# Substitutions in a minibinder against Fodinibius cytochrome c

The target is cytochrome c from Fodinibius.

Target sequence: MKTDTTDTTTGARSDTLSASARNGKELFEDHDCQSCHPIDGEKQLAPPISGLFGSERELEDGSTVIADEGYIKESIQYPGAKVVMGFNNNMPSFRDLMTGRELQEVTDYIKALR

Starting binder sequence: QSREEYMNMMLNAMNNAKTAEEYKESLRTLLSGMSLKEAILQLRFMIANTKHKMLLARKDGDKKDEELYKKMHQVSKNLLKEYEAQ

This is the structural model for those sequences.
């Protein structure tokens, strides 16, 4: 356990994730979220995840919101509630696939992708 | 707007197909009408959506649908690899 604390390279965000965020990364990958949500700002089926937490989002109705923890959880559970300007709501609801704990874990992973 | 129409057609191909081979044939037909860039985006969309359907079927204990969507997921991944190699 202790032998790996210096094994991460400096600046390697995924290697310094909390236990919750590491579980969240696994859930994110198991659900193939990366297929639509670019981590690194690639092509745009869906908004990129990197830098999402704390960012300002313009919605289709012209309003703006801050992507806080509640916004992220709502988007995962009820993706049609707040659709980002320029995107269609084609993300399926994960409300029936994730427990509250798993939802928090995915949220923690997304928060860590600054 | 045409992206949304393609997404709806791709989802319909998944929802209407009774076998993974029928799904693959439907996808190839739809994808042939798209640019390479758009086809790649649509395949990424379907990779996520077939996985989601598979996981819902698993949760519901529907082994037949779980296996079908698992195969569709693999078809979508294989087609993406094929299109990315162009």
């Amino acid at each position: 356990m202790k032998t790996d604390t210096t094994d991460t390279t400096t600046g390697a965000r995924s290697d310094t994730l909390s236990a919750s965020a590491r579980n969240g990364k696994e859930l994110f990958e198991d659900h193939d979220c990366q297929s639509c949500h670019p981590i690194d700002g690639e092509k745009q089926l869906a908004p990129p995840i990197s830098g999402l937490f704390g960012s300002e989002r313009e919605l289709e109705d012209g309003s703006t919101v801050i992507a806080d923890e509640g916004y992220i959880k709502e988007s995962i559970q009820y993706p049609g509630a707040k659709v980002v300007m320029g995107f269609n709501n084609n993300m399926p609801s994960f409300r029936d696939l994730m427990t509250g704990r798993e939802l928090q874990e995915v949220t923690d992973y997304i928060k860590a992708l600054r | 707007q045409s992206r949304e129409e393609y997404m709806n057609m791709m989802l319909n191909a998944m929802n209407n197909a009774k076998t993974a081979e029928e799904y693959k044939e439907s996808l190839r037909t739809l994808l042939s009408g798209m640019s390479l860039k758009e086809a790649i985006l649509q395949l990424r969309f379907m990779i996520a959506n077939t996985k989601h359907k598979m996981l819902l079927a698993r949760k519901d204990g529907d082994k037949k649908d779980e296996e079908l969507y698992k195969k569709m997921h693999q078809v979508s991944k294989n087609l993406l690899k094929e299109y990315e190699a162009q």

All structures and effects on binding described here are computed rather than measured, and may be mistaken.

## H to M at position 52

The first design changes H to M at position 52, in the binder's third helix. The histidine rests against target P92, F94 and L97 and forms a hydrogen bond with the backbone of target S93.

Predicted affinity decreases sharply, and the starting design is retained. The variant cannot be placed on the target with confidence. Methionine offers nonpolar surface, but it probably cannot replace a ring that both packs and hydrogen-bonds.

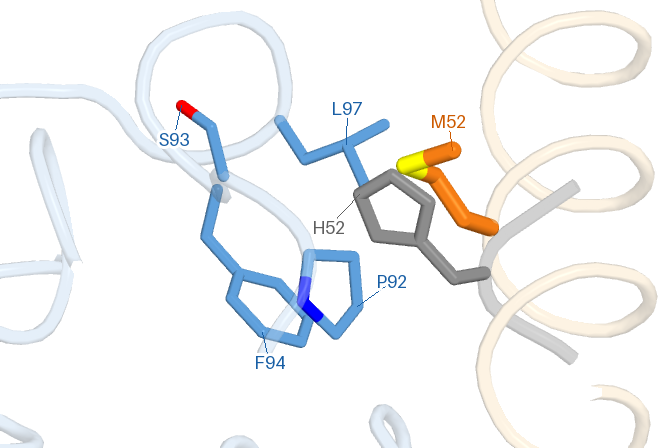
H to M at binder position 52, with the old side chain in gray, the new one in orange, and target P92, S93, F94 and L97 in blue. In every panel, a dashed line is a polar contact in that particular model; the discussion ignores those that don't recur across predictions.

## E to Q at position 4, L to F at position 11 and L to M at position 56

In the binder's first helix, E4 lies against target N88, while L11 has no persistent contact with the target. L56, in the third helix, touches target L97.

This design scores above the starting one and becomes the best design so far, carrying all three substitutions forward. Q4 still packs against N88 and now hydrogen-bonds to both N88 and target N90, plausibly because an amide can donate as well as accept. M56 reaches target D96 in addition to L97, F11 makes no steady contact, and binder F45 loses its hold on N90. The gain cannot be assigned to any single substitution.

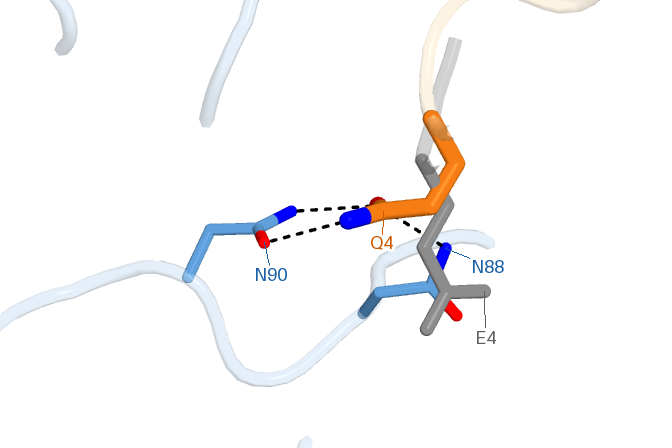
E to Q at binder position 4, with target N88 and N90.

## R to A at position 3

Near the start of the binder's first helix, R3 only grazes target Q44 and L45.

The substitution is computed to be unfavorable and is not kept. Alanine has no lasting contact with the target. The long arginine side chain may contribute more than its light touch suggests, perhaps by bringing hydrogen-bond donors within reach of this loop.

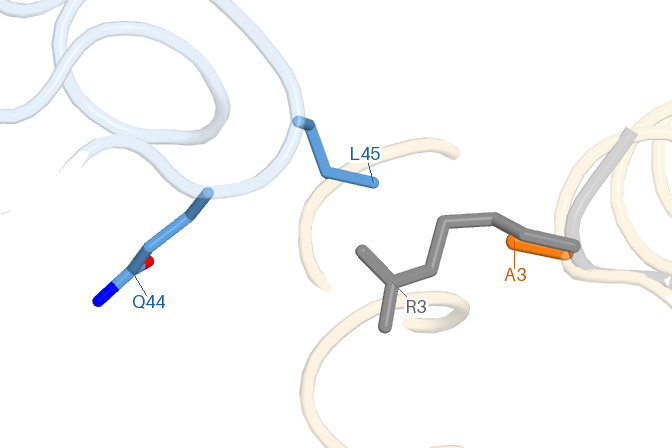
R to A at binder position 3, with target Q44 and L45.

## L to R at position 41

L41, in the binder's third helix, packs against the same target loop at Q44 and L45.

With arginine here, the design scores far below the best design so far. R41 still meets L45 but no longer Q44. A compact nonpolar side chain probably suits the target's leucine better than a long, charged one, so L41 stays.

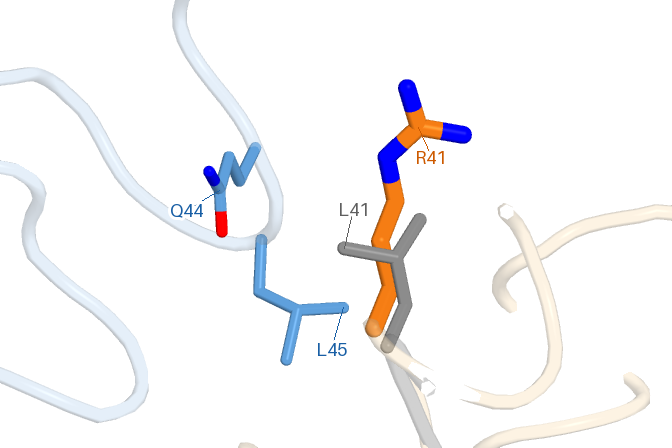
L to R at binder position 41, with target Q44 and L45.

## L to R at position 55

Farther along the third helix, binder L55 sits against target H31 and L97.

The result is a large decrease in predicted affinity, and the substitution is discarded. No reliable bound arrangement emerges, so there are no new contacts to explain the loss. One possibility is that arginine's broad guanidinium group fits poorly beside these two residues.

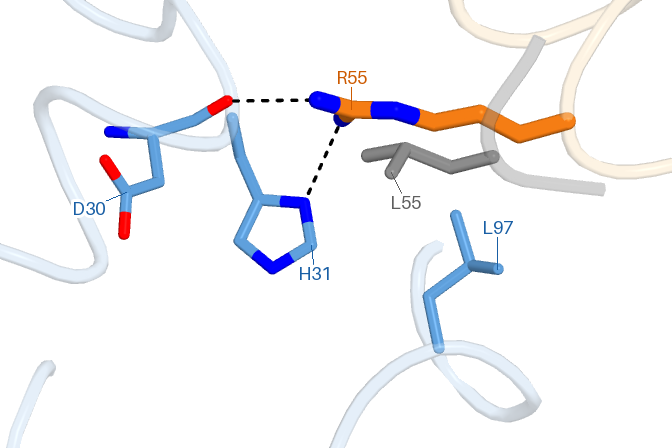
L to R at binder position 55, with target D30, H31 and L97.

## L to K at position 41

This design returns to binder L41, which contacts target Q44 and L45, and puts lysine in its place.

It scores below the best design so far, though by less than the arginine variant at this position. Lysine likewise keeps L45 and gives up Q44. The shared pattern suggests that a flexible, positively charged side chain covers this loop less well than leucine, which is again retained.

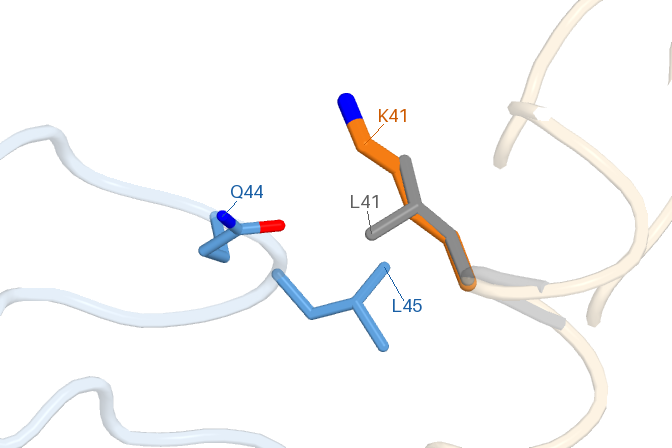
L to K at binder position 41, with target Q44 and L45.

## K to N at position 51

K51, in the binder's third helix, hydrogen-bonds to the backbone of target D30, packs against target H31 and D32, and forms a salt bridge with D32.

Predicted affinity increases, making this the best design so far. N51 preserves the bond to the D30 backbone and the packing on D32, loses H31, and exchanges the salt bridge for a hydrogen bond to D32. A short amide may engage both partners with less loss of side-chain freedom than lysine. Fit appears to matter more here than opposite charge.

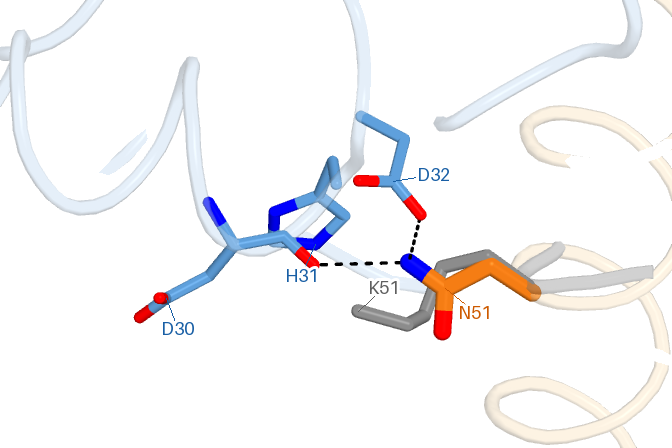
K to N at binder position 51, with target D30, H31 and D32.

## N to A at position 51

Alanine now replaces binder N51, which lies against target D32 and hydrogen-bonds to it and to the backbone of target D30.

The change is computed to be strongly unfavorable, and asparagine remains. A51 still touches D32, but a methyl group can make neither hydrogen bond. Asparagine's advantage therefore seems to come from its polar group, and not merely from its small size.

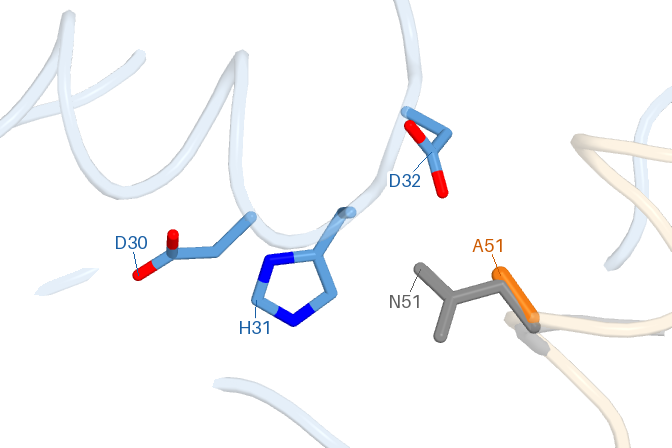
N to A at binder position 51, with target D30, H31 and D32.

## L to F at position 41, N to H at position 49 and K to L at position 59

All three positions belong to the binder's third helix. L41 packs against target Q44 and L45, N49 brushes target N90 and P92, and K59 contacts target D96 and L97.

The combination scores far below the best design so far, and none of it is kept. F41 retains both of leucine's partners, H49 hydrogen-bonds to the N90 backbone and leans on P92, and L59 touches only D96. Elsewhere in the binder, F45 gains contact with L45 while M56 loses D96. Removing a positive charge beside D96 could be costly, but these mixed changes do not identify the cause.

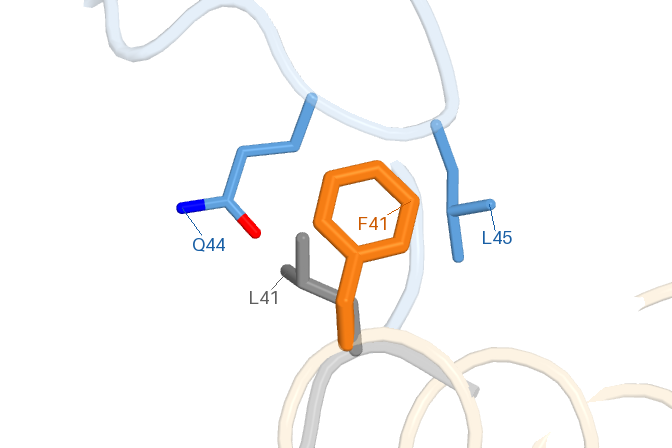
L to F at binder position 41, with target Q44 and L45.

## I to A at position 47, N to E at position 51 and M to D at position 56

In the binder's third helix, I47 rests on target D32, N51 hydrogen-bonds to D32 and the backbone of target D30, and M56 packs against target D96 and L97.

Predicted affinity decreases greatly, and all three substitutions are dropped. The modelled complex is too uncertain to yield contacts. Both new carboxylates would lie near target aspartates, making repulsion a reasonable explanation, although the packing lost with isoleucine and methionine may also count.

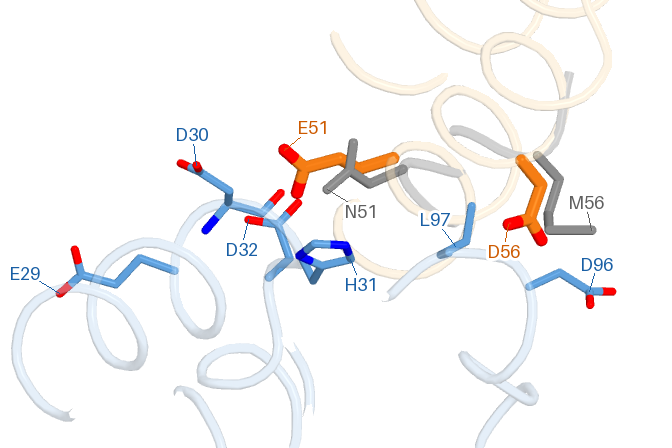
N to E at binder position 51 and M to D at position 56, laid onto the earlier design's pose, with target E29, D30, H31, D32, D96 and L97.

## Y to F at position 69

Y69 lies in the binder's fourth helix and has no stable contact with the target.

The design scores about level with the best design so far, which keeps its tyrosine. Phenylalanine makes no steady contact either, so the missing hydroxyl probably has little bearing on the interface.

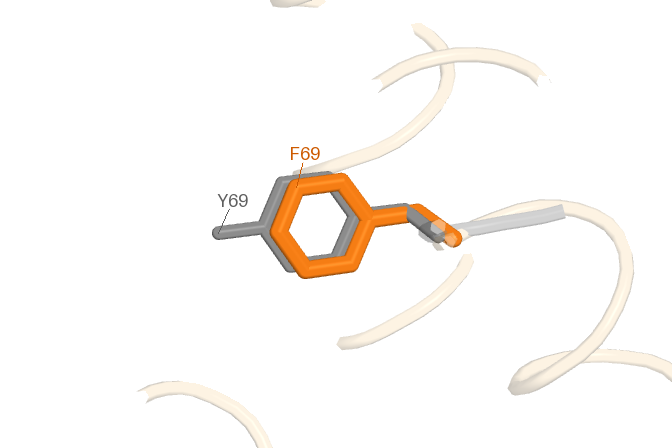
Y to F at binder position 69, with no target residue close enough to be drawn.

## L to K at position 55

Here lysine replaces binder L55, the third-helix residue that packs against target H31 and L97.

The substitution is computed to be favorable and is carried into the new best design so far. K55 keeps both contacts and extends to target D30, where it packs and forms a salt bridge. Binder M7, meanwhile, loses contact with target L45. Lysine's slender hydrocarbon chain probably stands in for leucine while its amino group reaches the carboxylate. Given the large loss with arginine, shape seems to matter as well as charge.

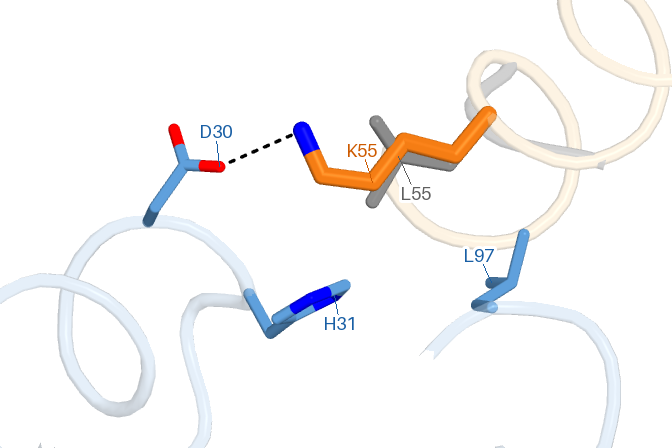
L to K at binder position 55, with target D30, H31 and L97.

## N to Y at position 51

With K55 in place, binder N51 still hydrogen-bonds to target D32 and the backbone of target D30.

Tyrosine at this position scores far below asparagine and is not adopted. The prediction gives no trustworthy placement of the binder. The large ring is likely to crowd the site, and its hydroxyl would lie too far out to reproduce the amide's bonds.

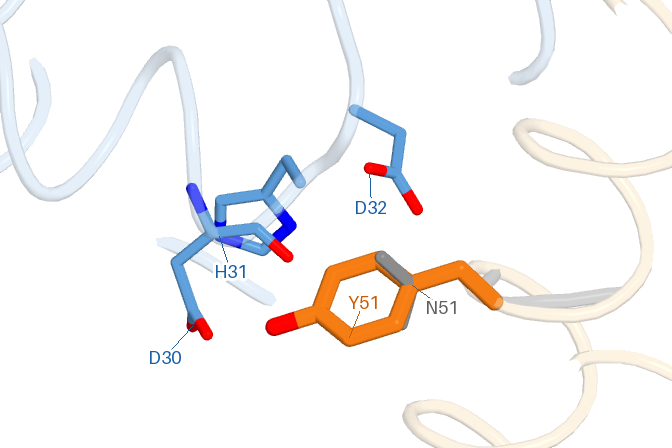
N to Y at binder position 51, laid onto the earlier design's pose, with target D30, H31 and D32.

## K to Q at position 37

K37, in the binder's third helix, makes no regular contact with the target.

Predicted affinity is essentially unchanged, and lysine is left in place. Q37 also stays clear of the target, which suggests that the interface does not depend on a positive charge here.

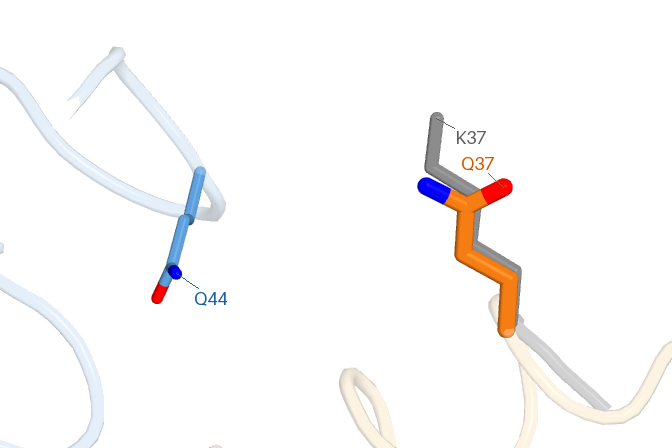
K to Q at binder position 37, with target Q44.

## R to T at position 3, K to E at position 37 and N to K at position 51

In the best design so far, binder R3 hydrogen-bonds to the backbone of target Q44, and binder K37 has no steady partner. Binder N51 bonds to target D32 and the backbone of target D30.

Together the substitutions are computed to be highly unfavorable, and none is retained. T3 loses the backbone bond and only skims target L45, while E37 packs against target K43 and forms a salt bridge with it. K51 recovers its original contacts, including the salt bridge to D32, and binder M7 regains L45. The loss agrees with the earlier preferences for R3 and N51, though no substitution is isolated. Added salt bridges evidently do not guarantee a better prediction.

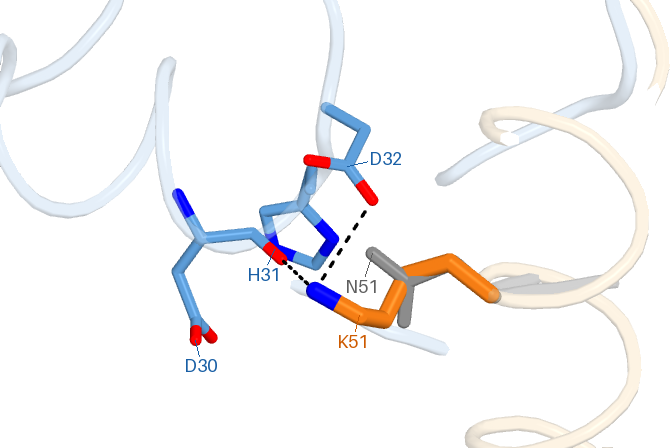
N to K at binder position 51, with target D30, H31 and D32.

## N to H at position 51

Histidine takes the place of binder N51, whose hydrogen bonds go to target D32 and the backbone of target D30.

This design scores below the best design so far and is set aside. H51 packs on and hydrogen-bonds to D32 but misses the D30 backbone. Binder K55 gives up its packing and salt bridge with D30, bonding instead to that residue's backbone and to target H31. Binder H73, in the fourth helix, loses its hydrogen bond to D32. The bulkier ring appears to disturb the surrounding polar network.

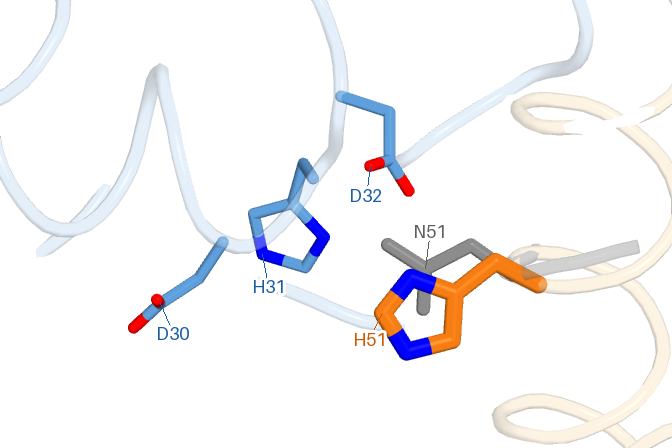
N to H at binder position 51, with target D30, H31 and D32.

## The resulting design

The best design overall contains E to Q at position 4, L to F at position 11, K to N at position 51, L to K at position 55 and L to M at position 56. It scores far above the starting design, and its interface is predicted with confidence.

Final binder sequence: QSRQEYMNMMFNAMNNAKTAEEYKESLRTLLSGMSLKEAILQLRFMIANTNHKMKMARKDGDKKDEELYKKMHQVSKNLLKEYEAQ

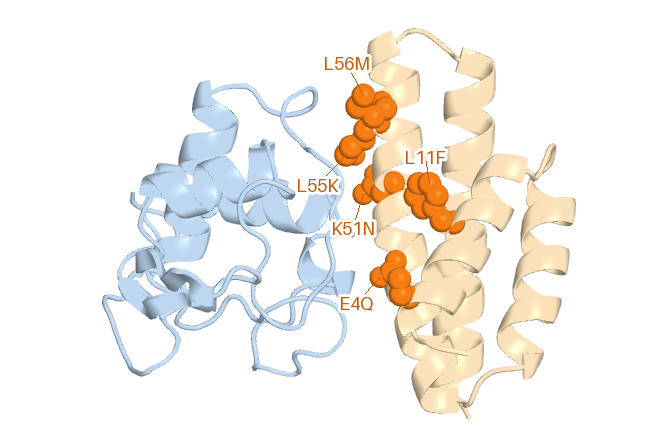
The whole final complex, with the target in pale blue, the binder in pale orange and the side chains that differ from the start as orange spheres.

## What the target favors in a binder

The predictions favor an interface centered on the binder's third helix. Against target D30, H31 and D32, they prefer a small amide at position 51 that bonds to both the D30 backbone and D32. At position 55 they prefer lysine, which combines packing on H31 and L97 with a salt bridge to D30. Histidine at position 52 suits the target loop from P92 to L97, and leucine at position 41 suits target Q44 and L45.

The first helix adds a long hydrogen-bond donor, R3, at the backbone of target Q44, along with Q4 at target N88 and N90. Binder Q4, M56 and K59 make plausible contacts, the last two at target D96, but were varied only in combinations. Binder M7, R44, I47 and H73 provide further contacts whose individual value is untested, while conservative changes at positions 37 and 69 have little computed effect.

The predictions disfavor alanine at position 3, positive charge at 41, alanine or aromatic rings at 51, methionine at 52 and arginine at 55. More tentatively, they argue against acidic side chains facing the target's aspartates.